# Supplementary Note: Single and Combined Mutations in a Nanobody Aimed at a FeoA Family Protein

The target is a FeoA family protein, and the sequence used here may be one domain of it. Proteins of this family are associated with ferrous iron transport in bacteria. The binder is a nanobody, a single antibody domain that meets its target through three loops, CDR1 to CDR3, and here also through part of its framework.

Target sequence: MYLASYENDKPCIIENLPDINLLNSLGLRKGSKVSIRSRQFFGGPLVVQIGTRCVAIDKKIAEQIIIKEVH

Starting nanobody sequence: QVQLQESGGGLVQPGGSLRLSCAASGSILSFLYVGWYRQPPGKQREWVATILGSGQTAYADSVKGRFAISRDNAKNTVYLQMNDLKPEDTAVYYCNAKEGKVESWGQGTQVTVSS

Predicted structure:
């Protein structure tokens, strides 16, 4: 299941992601617990919460991030 | 509810600069995800730039290096500095603020880039 398709405000765990500098600098890695707080309109980024902070992730990059649901 | 007012649009020559303002009332913009969008003549509205509460920014590829989004918390205002303007930047520019159930659009400001 891809992060870009996941439901807002529901936690998930990153299972796989591309190895790119942007994601590394944002602190996104395998095992990170995240949730989607907002989707910017008309091709804009996803606003993703990691712990107490939010980060903007390009929609095309979010389409390459694999997540699993949390029970 | 948050209420948004855009300003700063106008007619400018190619290569010129404009600064758009998005002033808010009813909520604090630093608690919201603020985005600039634009609608070129005869086209669908498209995303331009976003600023998060943290100050992190994101830009569409077409404006990277030319546009800069910023926020002045004291004035509860978000800005879009547009440099090296091109005719294809001609559009109505809208700001949007969203977090949870709070969502608002401004009424838009026209930017025309013409030689």
């Amino acid at each position: 299941m891809y992060l870009a398709s996941y439901e807002n405000d529901k936690p998930c765990i990153i299972e796989n992601l591309p190895d790119i500098n942007l994601l590394n600098s944002l602190g996104l890695r395998k095992g990170s617990k995240v949730s989607i707080r907002s989707r910017q309109f008309f091709g804009g980024p996803l606003v993703v919460q990691i712990g107490t902070r939010c980060v903007a992730i390009d929609k095309k990059i979010a389409e390459q991030i694999i997540i699993k649901e949390v029970h | 509810q948050v209420q948004l007012q855009e300003s700063g649009g106008g007619l400018v020559q190619p290569g010129g600069s404009l600064r758009l303002s998005c002033a808010a009332s009813g909520s604090i913009l630093s608690f919201l995800y603020v985005g600039w969008y634009r609608q070129p003549p005869g086209k669908q509205r498209e995303w331009v730039a976003t600023i998060l509460g943290s100050g992190q920014t994101a830009y569409a590829d077409s404006v990277k290096g030319r546009f800069a989004i910023s926020r002045d918390n004291a004035k509860n205002t978000v800005y879009l500095q547009m440099n090296d303007l091109k005719p294809e930047d001609t559009a109505v520019y809208y700001c949007n603020a969203k977090e949870g159930k709070v969502e608002s659009w401004g009424q838009g400001t026209q930017v025309t880039v013409s030689s």

Residues are numbered sequentially along each chain as shown, not by an antibody numbering scheme. All structures and all effects on binding in this note are computed by a prediction model, and none has been tested by experiment.

The modelled site on the target combines two surfaces. One is nonpolar and strand-borne: Val47, Val55 and Ala56, with Cys54 beside them. The other runs from Arg37 and Ser38 through Gln40 and Phe41 to Phe42, Gly44 and Pro45, and it mixes charge, polarity and exposed aromatic rings.

In the starting nanobody, CDR1 residue Tyr33 packs against target Ser38 and Val47. In CDR2, Leu52 covers target Val47, Val55 and Ala56, Thr50 hydrogen-bonds to target Gln40, and the side chain of Gln56 hydrogen-bonds to the backbone of target Ala56. In CDR3, Glu99 forms a salt bridge with target Arg37, while Asn96, Lys98 and Glu103 rest on target Phe41. The framework adds Tyr37, Arg45, Trp47 and Trp105 around target Phe41 and Phe42, with a backbone-to-backbone hydrogen bond between Trp47 and target Phe42.

Each candidate below carries one or more mutations on the template, meaning the best design so far. The first template is the starting nanobody.

## Candidate 1: Y33W + N96M

Quick pass on Y33W + N96M: predicted to hurt binding badly. The template stays as it is. Tyr33 of CDR1 lies against target Ser38 and Val47, and Asn96 of CDR3 lies against target Phe41. The model does not place either new side chain with confidence, so the replacement contacts are unknown. Both mutations enlarge a nonpolar surface, and the larger Trp33 may not fit where Tyr33 does. The two changes arrive together, so neither can be blamed alone.

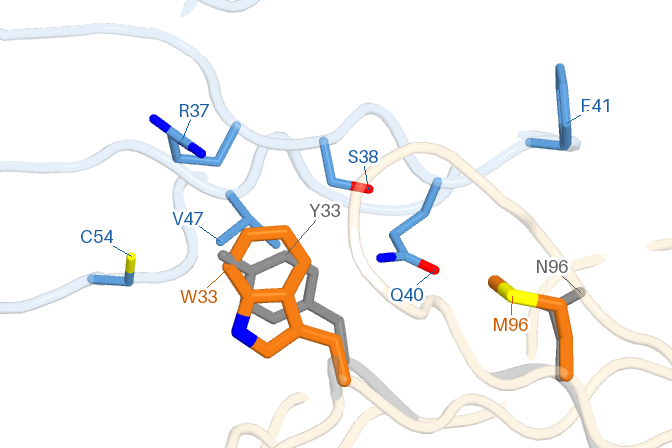
Close-up of Y33W and N96M with target residues including Ser38, Phe41 and Val47; the old side chains are gray, the new ones orange and the target's residues blue. Each close-up shows one of several predicted models, with close polar atoms joined by dashes; a bond that most other predictions lack is treated as absent in the text.

## Candidate 2: L52Y

Swapping in L52Y is predicted to leave the nanobody a much weaker binder of the target. The template is kept. Leu52, in CDR2, covers the nonpolar patch of target Val47, Val55 and Ala56. Tyr52 has no reliable modelled position there. A likely reason is size: an aromatic ring with a hydroxyl group is bulkier than leucine and more polar at its tip, on a patch made of small nonpolar side chains. Only this residue changes, so the predicted loss belongs to it.

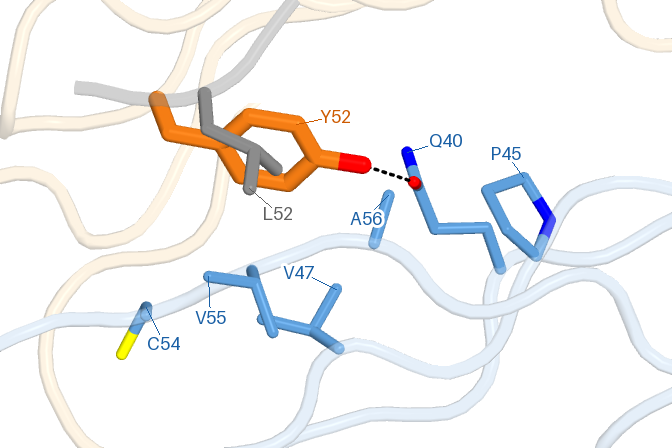
Close-up of L52Y with target residues Gln40, Pro45, Val47, Cys54, Val55 and Ala56.

## Candidate 3: Y33S + L52R

Binding-wise, the Y33S + L52R variant is predicted to be severely impaired, and the template does not change. The pair removes the Tyr33 ring from target Ser38 and Val47, and replaces the Leu52 side chain over target Val47, Val55 and Ala56 with a charged one. Neither Ser33 nor Arg52 settles into a trustworthy pose. Arginine's positive charge probably suits this nonpolar patch poorly, while serine is too small to replace the tyrosine's contact surface. How the damage divides between the two positions is not resolved.

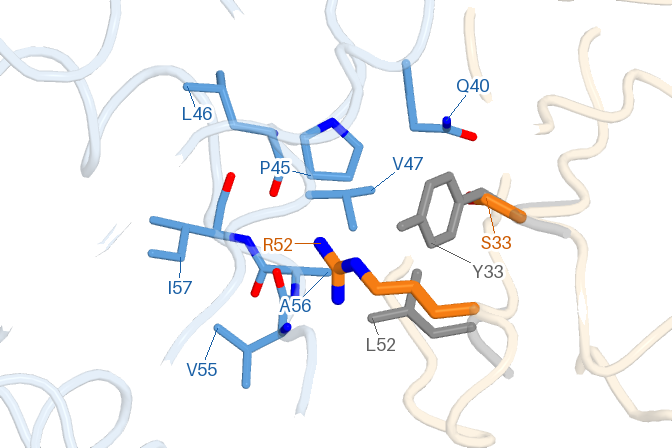
Close-up of Y33S and L52R, laid onto the template's pose, with target residues including Gln40, Val47, Val55 and Ala56.

## Candidate 4: L52R + S54L + E103D

Binding by the L52R + S54L + E103D variant is predicted to trail that of the template by a wide margin. The template carries on unaltered. Leu52 again gives up its place on target Val47, Val55 and Ala56 to an arginine. Ser54, also in CDR2, makes only slight contact with target Cys54, and Glu103 of CDR3 packs against target Phe41. All three new side chains are modelled without confidence. The charge brought by Arg52 to a nonpolar patch is a plausible contributor, but the trio does not isolate it. E103D keeps the negative charge and shortens the side chain.

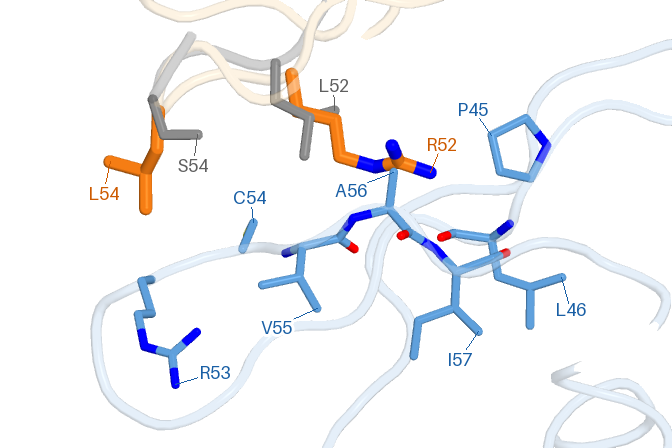
Close-up of L52R and S54L, laid onto the template's pose, with target residues including Cys54, Val55 and Ala56.

## Candidate 5: V34F + L52F

Consequence of V34F + L52F: markedly weakened binding, by prediction. The template remains in place. Val34 sits in CDR1 and only grazes target Gln40, whereas Leu52 makes broad contact with target Val47, Val55 and Ala56. Both positions receive a phenylalanine, and neither ring is placed reliably. Phe52 is as nonpolar as leucine, so if it contributes to the loss, the bulk of the ring is a likelier cause than polarity. This pair alone cannot separate the two positions.

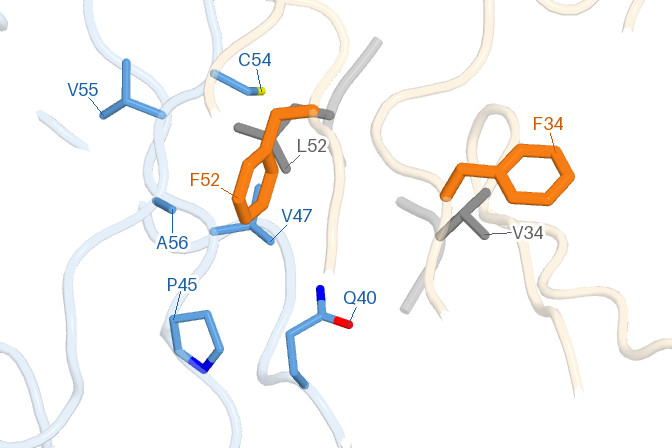
Close-up of L52F and V34F with target residues Gln40, Pro45, Val47, Cys54, Val55 and Ala56.

## Candidate 6: T50M + L52V + A58F

The T50M + L52V + A58F variant's engagement with the target likely fades, by a plain margin in the predictions. The template is retained. All three residues belong to CDR2. Thr50 hydrogen-bonds to target Gln40, Leu52 covers target Val47, Val55 and Ala56, and Ala58 lightly touches target Pro45 and Ala56. None of the new side chains has a dependable position. Met50 is nonpolar and a poor substitute for a hydrogen-bonding threonine, which may explain part of the loss. Val52 is shorter than leucine and Phe58 far larger than alanine, and their shares remain unknown.

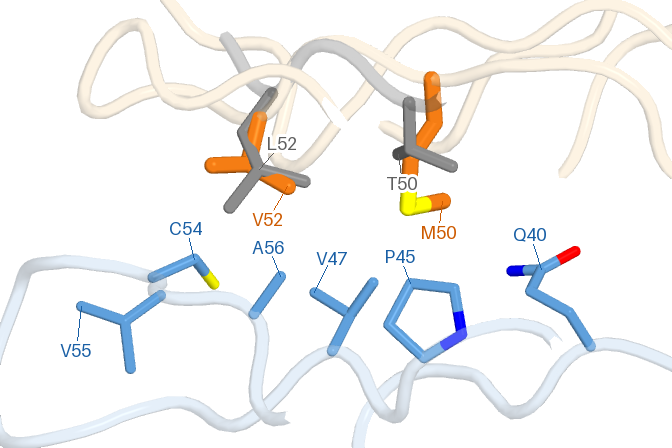
Close-up of L52V and T50M with target residues Gln40, Pro45, Val47, Cys54, Val55 and Ala56.

## Candidate 7: Y33F + T50W

Quick pass on Y33F + T50W: predicted to hurt binding strongly. The template holds. Y33F removes only the hydroxyl group from the tyrosine that packs against target Ser38 and Val47. T50W is a far larger change, putting a bulky double ring where a small threonine hydrogen-bonds to target Gln40. The model is unsure of both replacements. Crowding by Trp50 is a reasonable inference, although the lost hydroxyl at position 33 may also matter.

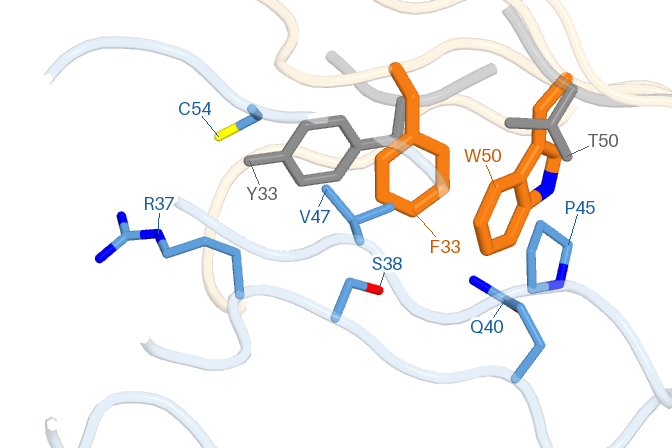
Close-up of Y33F and T50W with target residues including Arg37, Ser38, Gln40 and Val47.

## Candidate 8: V34I

Swapping in V34I is predicted to leave the nanobody an equally good binder of the target. With no gain, the template is not replaced. Val34, in CDR1, only skims target Gln40, and Ile34 makes no lasting contact with the target at all. Nearby, the nanobody's Leu32 gains packing on target Cys54, while Thr50 loses packing on target Gln40. Isoleucine is valine with one more carbon, and so small a nonpolar change at a marginal position is plausibly neutral.

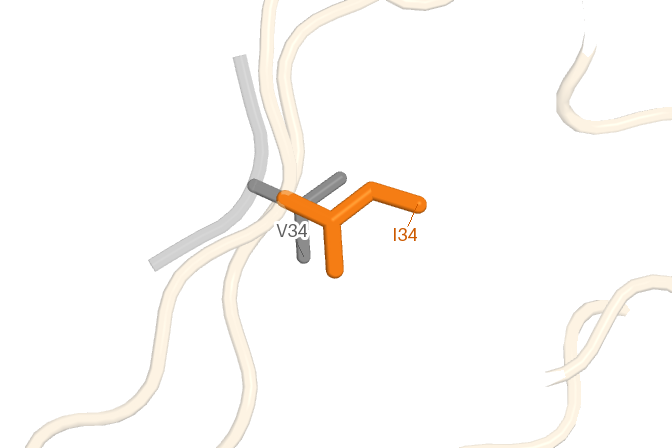
Close-up of V34I, with no target residue close enough to be drawn.

## Candidate 9: T50N

Binding-wise, the T50N variant is predicted to be impaired, clearly though not drastically. The template stands. Thr50 of CDR2 both packs against target Gln40 and hydrogen-bonds to it. Asn50 is not positioned with confidence, so whether it keeps either contact is unknown. Asparagine is also polar and close to threonine in size, so neither property alone accounts for the loss, and the contacts do not explain it further. As a single mutation, this does show that position 50 is sensitive in the predictions.

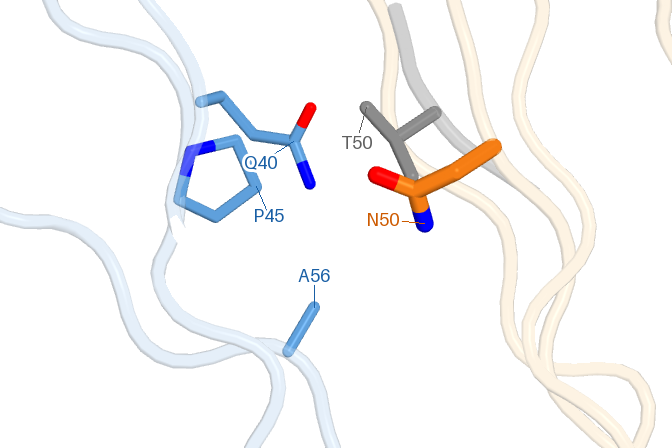
Close-up of T50N with target residues Gln40, Pro45 and Ala56.

## Candidate 10: Y33N + L52S + N96K

Binding by the Y33N + L52S + N96K variant is predicted to trail that of the template heavily, so the template persists. Two nonpolar contact surfaces shrink and turn polar: Tyr33 on target Ser38 and Val47, and Leu52 on target Val47, Val55 and Ala56. In CDR3, Asn96, which packs against target Phe41, becomes a positively charged lysine. No new side chain has a credible pose. Small polar groups probably cover the nonpolar patch poorly, but three simultaneous changes leave the individual effects unassigned.

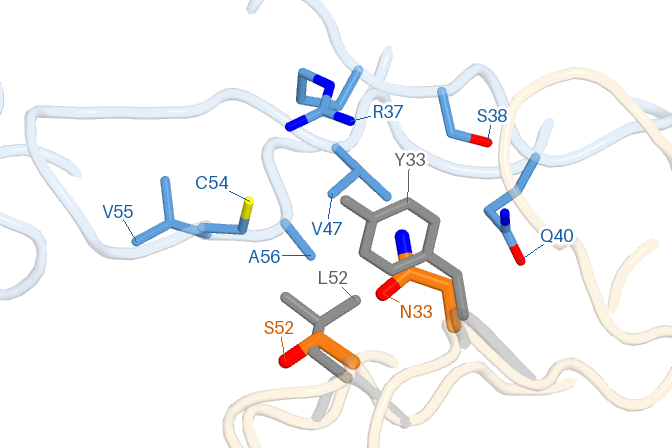
Close-up of Y33N and L52S, laid onto the template's pose, with target residues including Ser38, Val47, Val55 and Ala56.

## Candidate 11: L52F

Consequence of L52F: strongly weakened binding, again by prediction. The template is unchanged. This mutation also appears in candidate 5, but here it stands alone, so the loss can be assigned to position 52. Leu52 spreads over target Val47, Val55 and Ala56, and the model finds no secure position for Phe52. Since phenylalanine is nonpolar too, the likely problem is the size and rigidity of its ring.

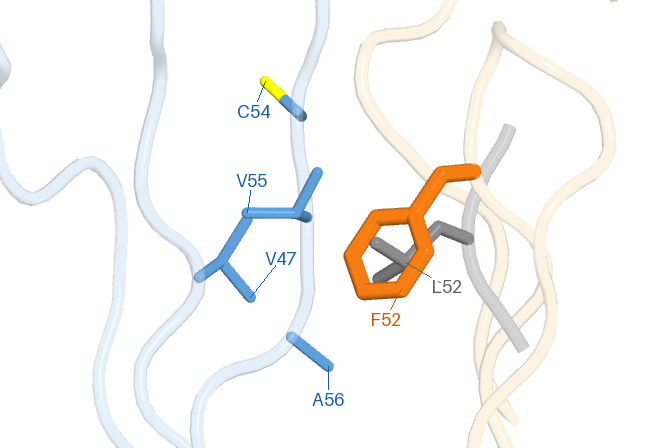
Close-up of L52F with target residues Val47, Cys54, Val55 and Ala56.

## Candidate 12: V34P

The V34P variant's engagement with the target likely remains steady, with predicted binding about level with the template, which is therefore kept. Val34 of CDR1 has only a marginal contact with target Gln40, and Pro34 has the same. With so little interface at stake, a neutral result is unsurprising. Proline does restrict the backbone, and whether that affects the folding of a real nanobody is a separate question left open here.

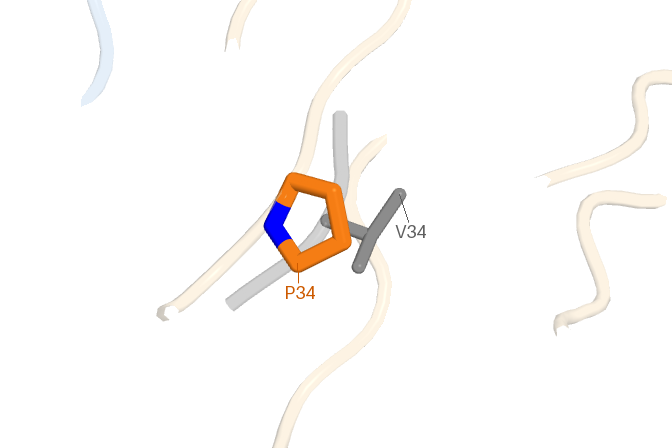
Close-up of V34P, with no target residue close enough to be drawn.

## Candidate 13: Y33R

Quick pass on Y33R: predicted to hurt binding severely. The template is not displaced. Tyr33 is the CDR1 ring packed against target Ser38 and Val47, and Arg33 cannot be placed there with any certainty. Replacing an aromatic ring with a positive charge probably costs favorable packing beside nonpolar Val47. No other residue changes, so this is direct evidence, within the model, that position 33 matters.

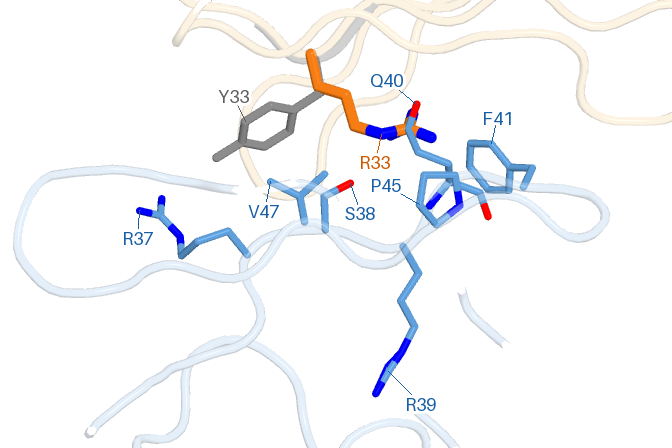
Close-up of Y33R, laid onto the template's pose, with target residues including Ser38, Gln40, Phe41 and Val47.

## Candidate 14: A58I + K101R

Swapping in A58I + K101R is predicted to leave the nanobody a stronger binder of the target, and this variant becomes the new template. Ala58, in CDR2, lightly touches target Pro45 and Ala56. Ile58 packs firmly against both and also reaches target Asp58. Position 101, in CDR3, has no lasting contact with the target as lysine or as arginine. Elsewhere, Leu32 gains packing on target Cys54 and Thr50 loses packing on target Gln40. The larger nonpolar surface of Ile58 is the likelier source of the gain, though the pair does not prove it.

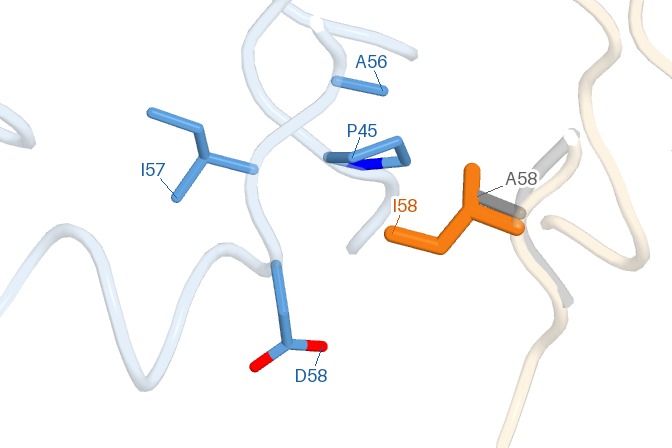
Close-up of A58I with target residues Pro45, Ala56, Ile57 and Asp58.

## Candidate 15: L52M

Binding-wise, the L52M variant is predicted to be improved, and it takes over as the template, with Ile58 and Arg101 retained. Leu52 packs against target Val47, Val55 and Ala56. Met52 keeps all three contacts and adds target Cys54. Around it, Tyr33 gains packing on target Val47, Thr50 on target Gln40, and Lys98 on target Ser38. Methionine is nonpolar, flexible and free of a bulky ring, which may be why it fits where phenylalanine and tyrosine do not.

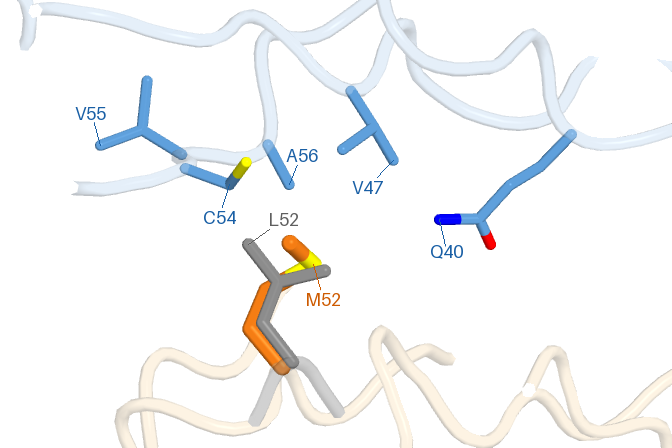
Close-up of L52M with target residues Gln40, Val47, Cys54, Val55 and Ala56.

## Candidate 16: M52L + T57I + K98E

Binding by the M52L + T57I + K98E variant is predicted to surpass that of the template, and the variant becomes the next template. Leu52 returns to target Val47, Val55 and Ala56 and gives up Cys54. Position 57, in CDR2, has no steady contact with the target before or after. The clearest change is in CDR3: Lys98 packs against target Ser38, whereas Glu98 hydrogen-bonds to that serine and forms a salt bridge with target Arg37. Arg101 now forms a salt bridge with target Asp9, though it also lies near the like charge of Arg37. Leu32 gains packing on Arg37. In exchange, Tyr33 loses its hydrogen bond to Ser38 and its packing on Val47, and Ile58 loses Ala56. The new pairing of opposite charges at position 98 plausibly drives the gain, but the three mutations are not separated.

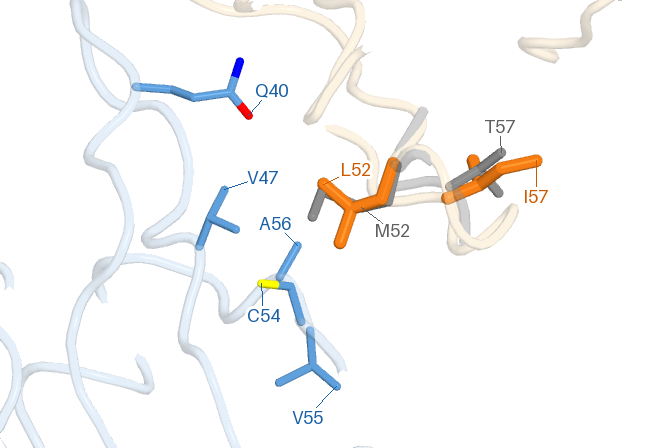
Close-up of M52L and T57I with target residues Gln40, Val47, Cys54, Val55 and Ala56.

## Candidate 17: Y33F + L52F + N96L

Consequence of Y33F + L52F + N96L: greatly weakened binding, as predicted by the model. The template is preserved. In this template Tyr33 packs against target Gln40, Leu52 holds the patch of target Val47, Val55 and Ala56, and Asn96 has only slight contact with target Gln40. The three replacements all lack a confident placement. L52F alone is predicted to be very harmful in the earlier template, so the ring at position 52 is a probable contributor here. The effects of Y33F and N96L stay hidden behind it.

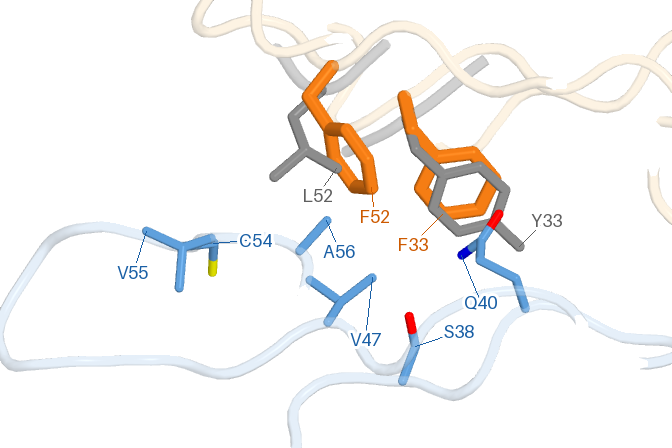
Close-up of L52F and Y33F with target residues including Ser38, Gln40, Val47, Val55 and Ala56.

## Candidate 18: Y33I + T50R + I58P

The Y33I + T50R + I58P variant's engagement with the target likely fades, and the predicted drop is large. The template is untouched. Tyr33 and Thr50 both pack against target Gln40, with Thr50 also hydrogen-bonding to it, and Ile58 packs against target Pro45 and Asp58. All three replacements are modelled without a reliable position. Pro58 offers less nonpolar surface than isoleucine, and Arg50 puts a long charged chain in place of a small residue. Either could contribute, as could the loss of the Tyr33 ring.

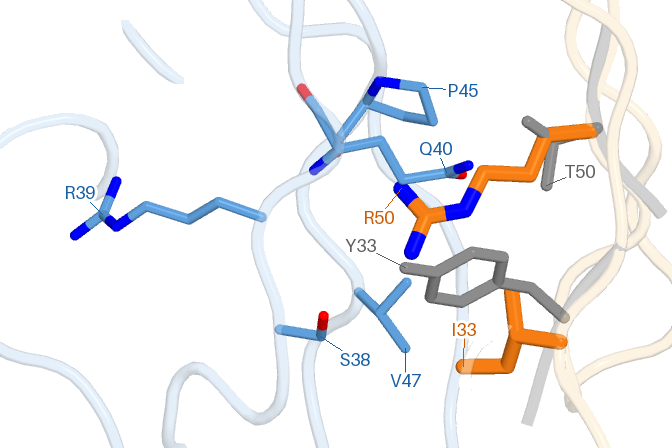
Close-up of Y33I and T50R, laid onto the template's pose, with target residues Ser38, Arg39, Gln40, Pro45 and Val47.

## Candidate 19: L52M + E103S

Quick pass on L52M + E103S: predicted to hurt binding, by a plain margin. The template is left standing. Met52 packs against target Val47, Cys54, Val55 and Ala56, one more residue than Leu52 reaches. Ser103, like Glu103, still packs against target Phe41. Tyr33 gains packing on target Ser38 and Val47, and Asn96 on target Phe41, while Leu32 loses its packing on target Arg37, Val47 and Cys54. The loss of Leu32's contacts may outweigh the gains, but the contacts do not settle the matter, nor do they show which mutation is responsible.

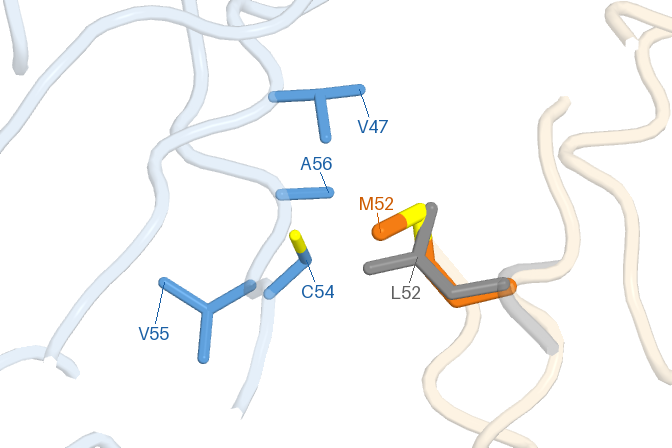
Close-up of L52M with target residues Val47, Cys54, Val55 and Ala56.

## Final design

The best design is the variant from candidate 16. It differs from the starting nanobody by A58I, T57I, K98E and K101R, and it is predicted to bind far better than the start.

Final nanobody sequence: QVQLQESGGGLVQPGGSLRLSCAASGSILSFLYVGWYRQPPGKQREWVATILGSGQIIYADSVKGRFAISRDNAKNTVYLQMNDLKPEDTAVYYCNAEEGRVESWGQGTQVTVSS

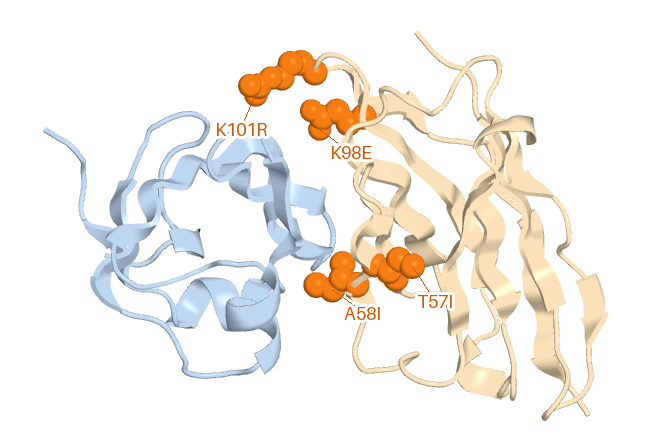
The whole final complex, with the target in pale blue, the nanobody in pale orange and the side chains that differ from the start as orange spheres.

## What this target wants from a binder

The predictions favor a compact, flexible, nonpolar side chain at binder position 52, facing target Val47, Val55 and Ala56. Leucine serves well. Methionine improves one template but accompanies a loss in another, so the choice between them is open. Aromatic rings are to be avoided here, since L52F and L52Y each fail alone. Arginine, serine and valine appear only in losing combinations.

Binder position 33 favors tyrosine. Arginine fails there alone, and every other replacement tried belongs to a losing combination. Position 50 favors threonine, which hydrogen-bonds to target Gln40. Even asparagine is predicted to weaken binding by itself, and larger or charged replacements fare no better in combination.

At position 58, isoleucine adds nonpolar contact with target Pro45 and is the likely benefit of its pair, whereas phenylalanine and proline appear only in losing groups. Position 34 barely meets the target and tolerates isoleucine or proline, so it offers little to gain.

The charged edge of the site favors complementary charges: a glutamate at position 98 for target Arg37, and an arginine at 101 for target Asp9. Both come from winning combinations, so their separate worth is inferred. Glutamate at position 103 is best kept for now, because both variants that change it lose, though never alone. The framework contacts of Tyr37, Arg45, Trp47 and Trp105 around target Phe42 persist in the final design and are untested by mutation, so keeping them is the cautious choice.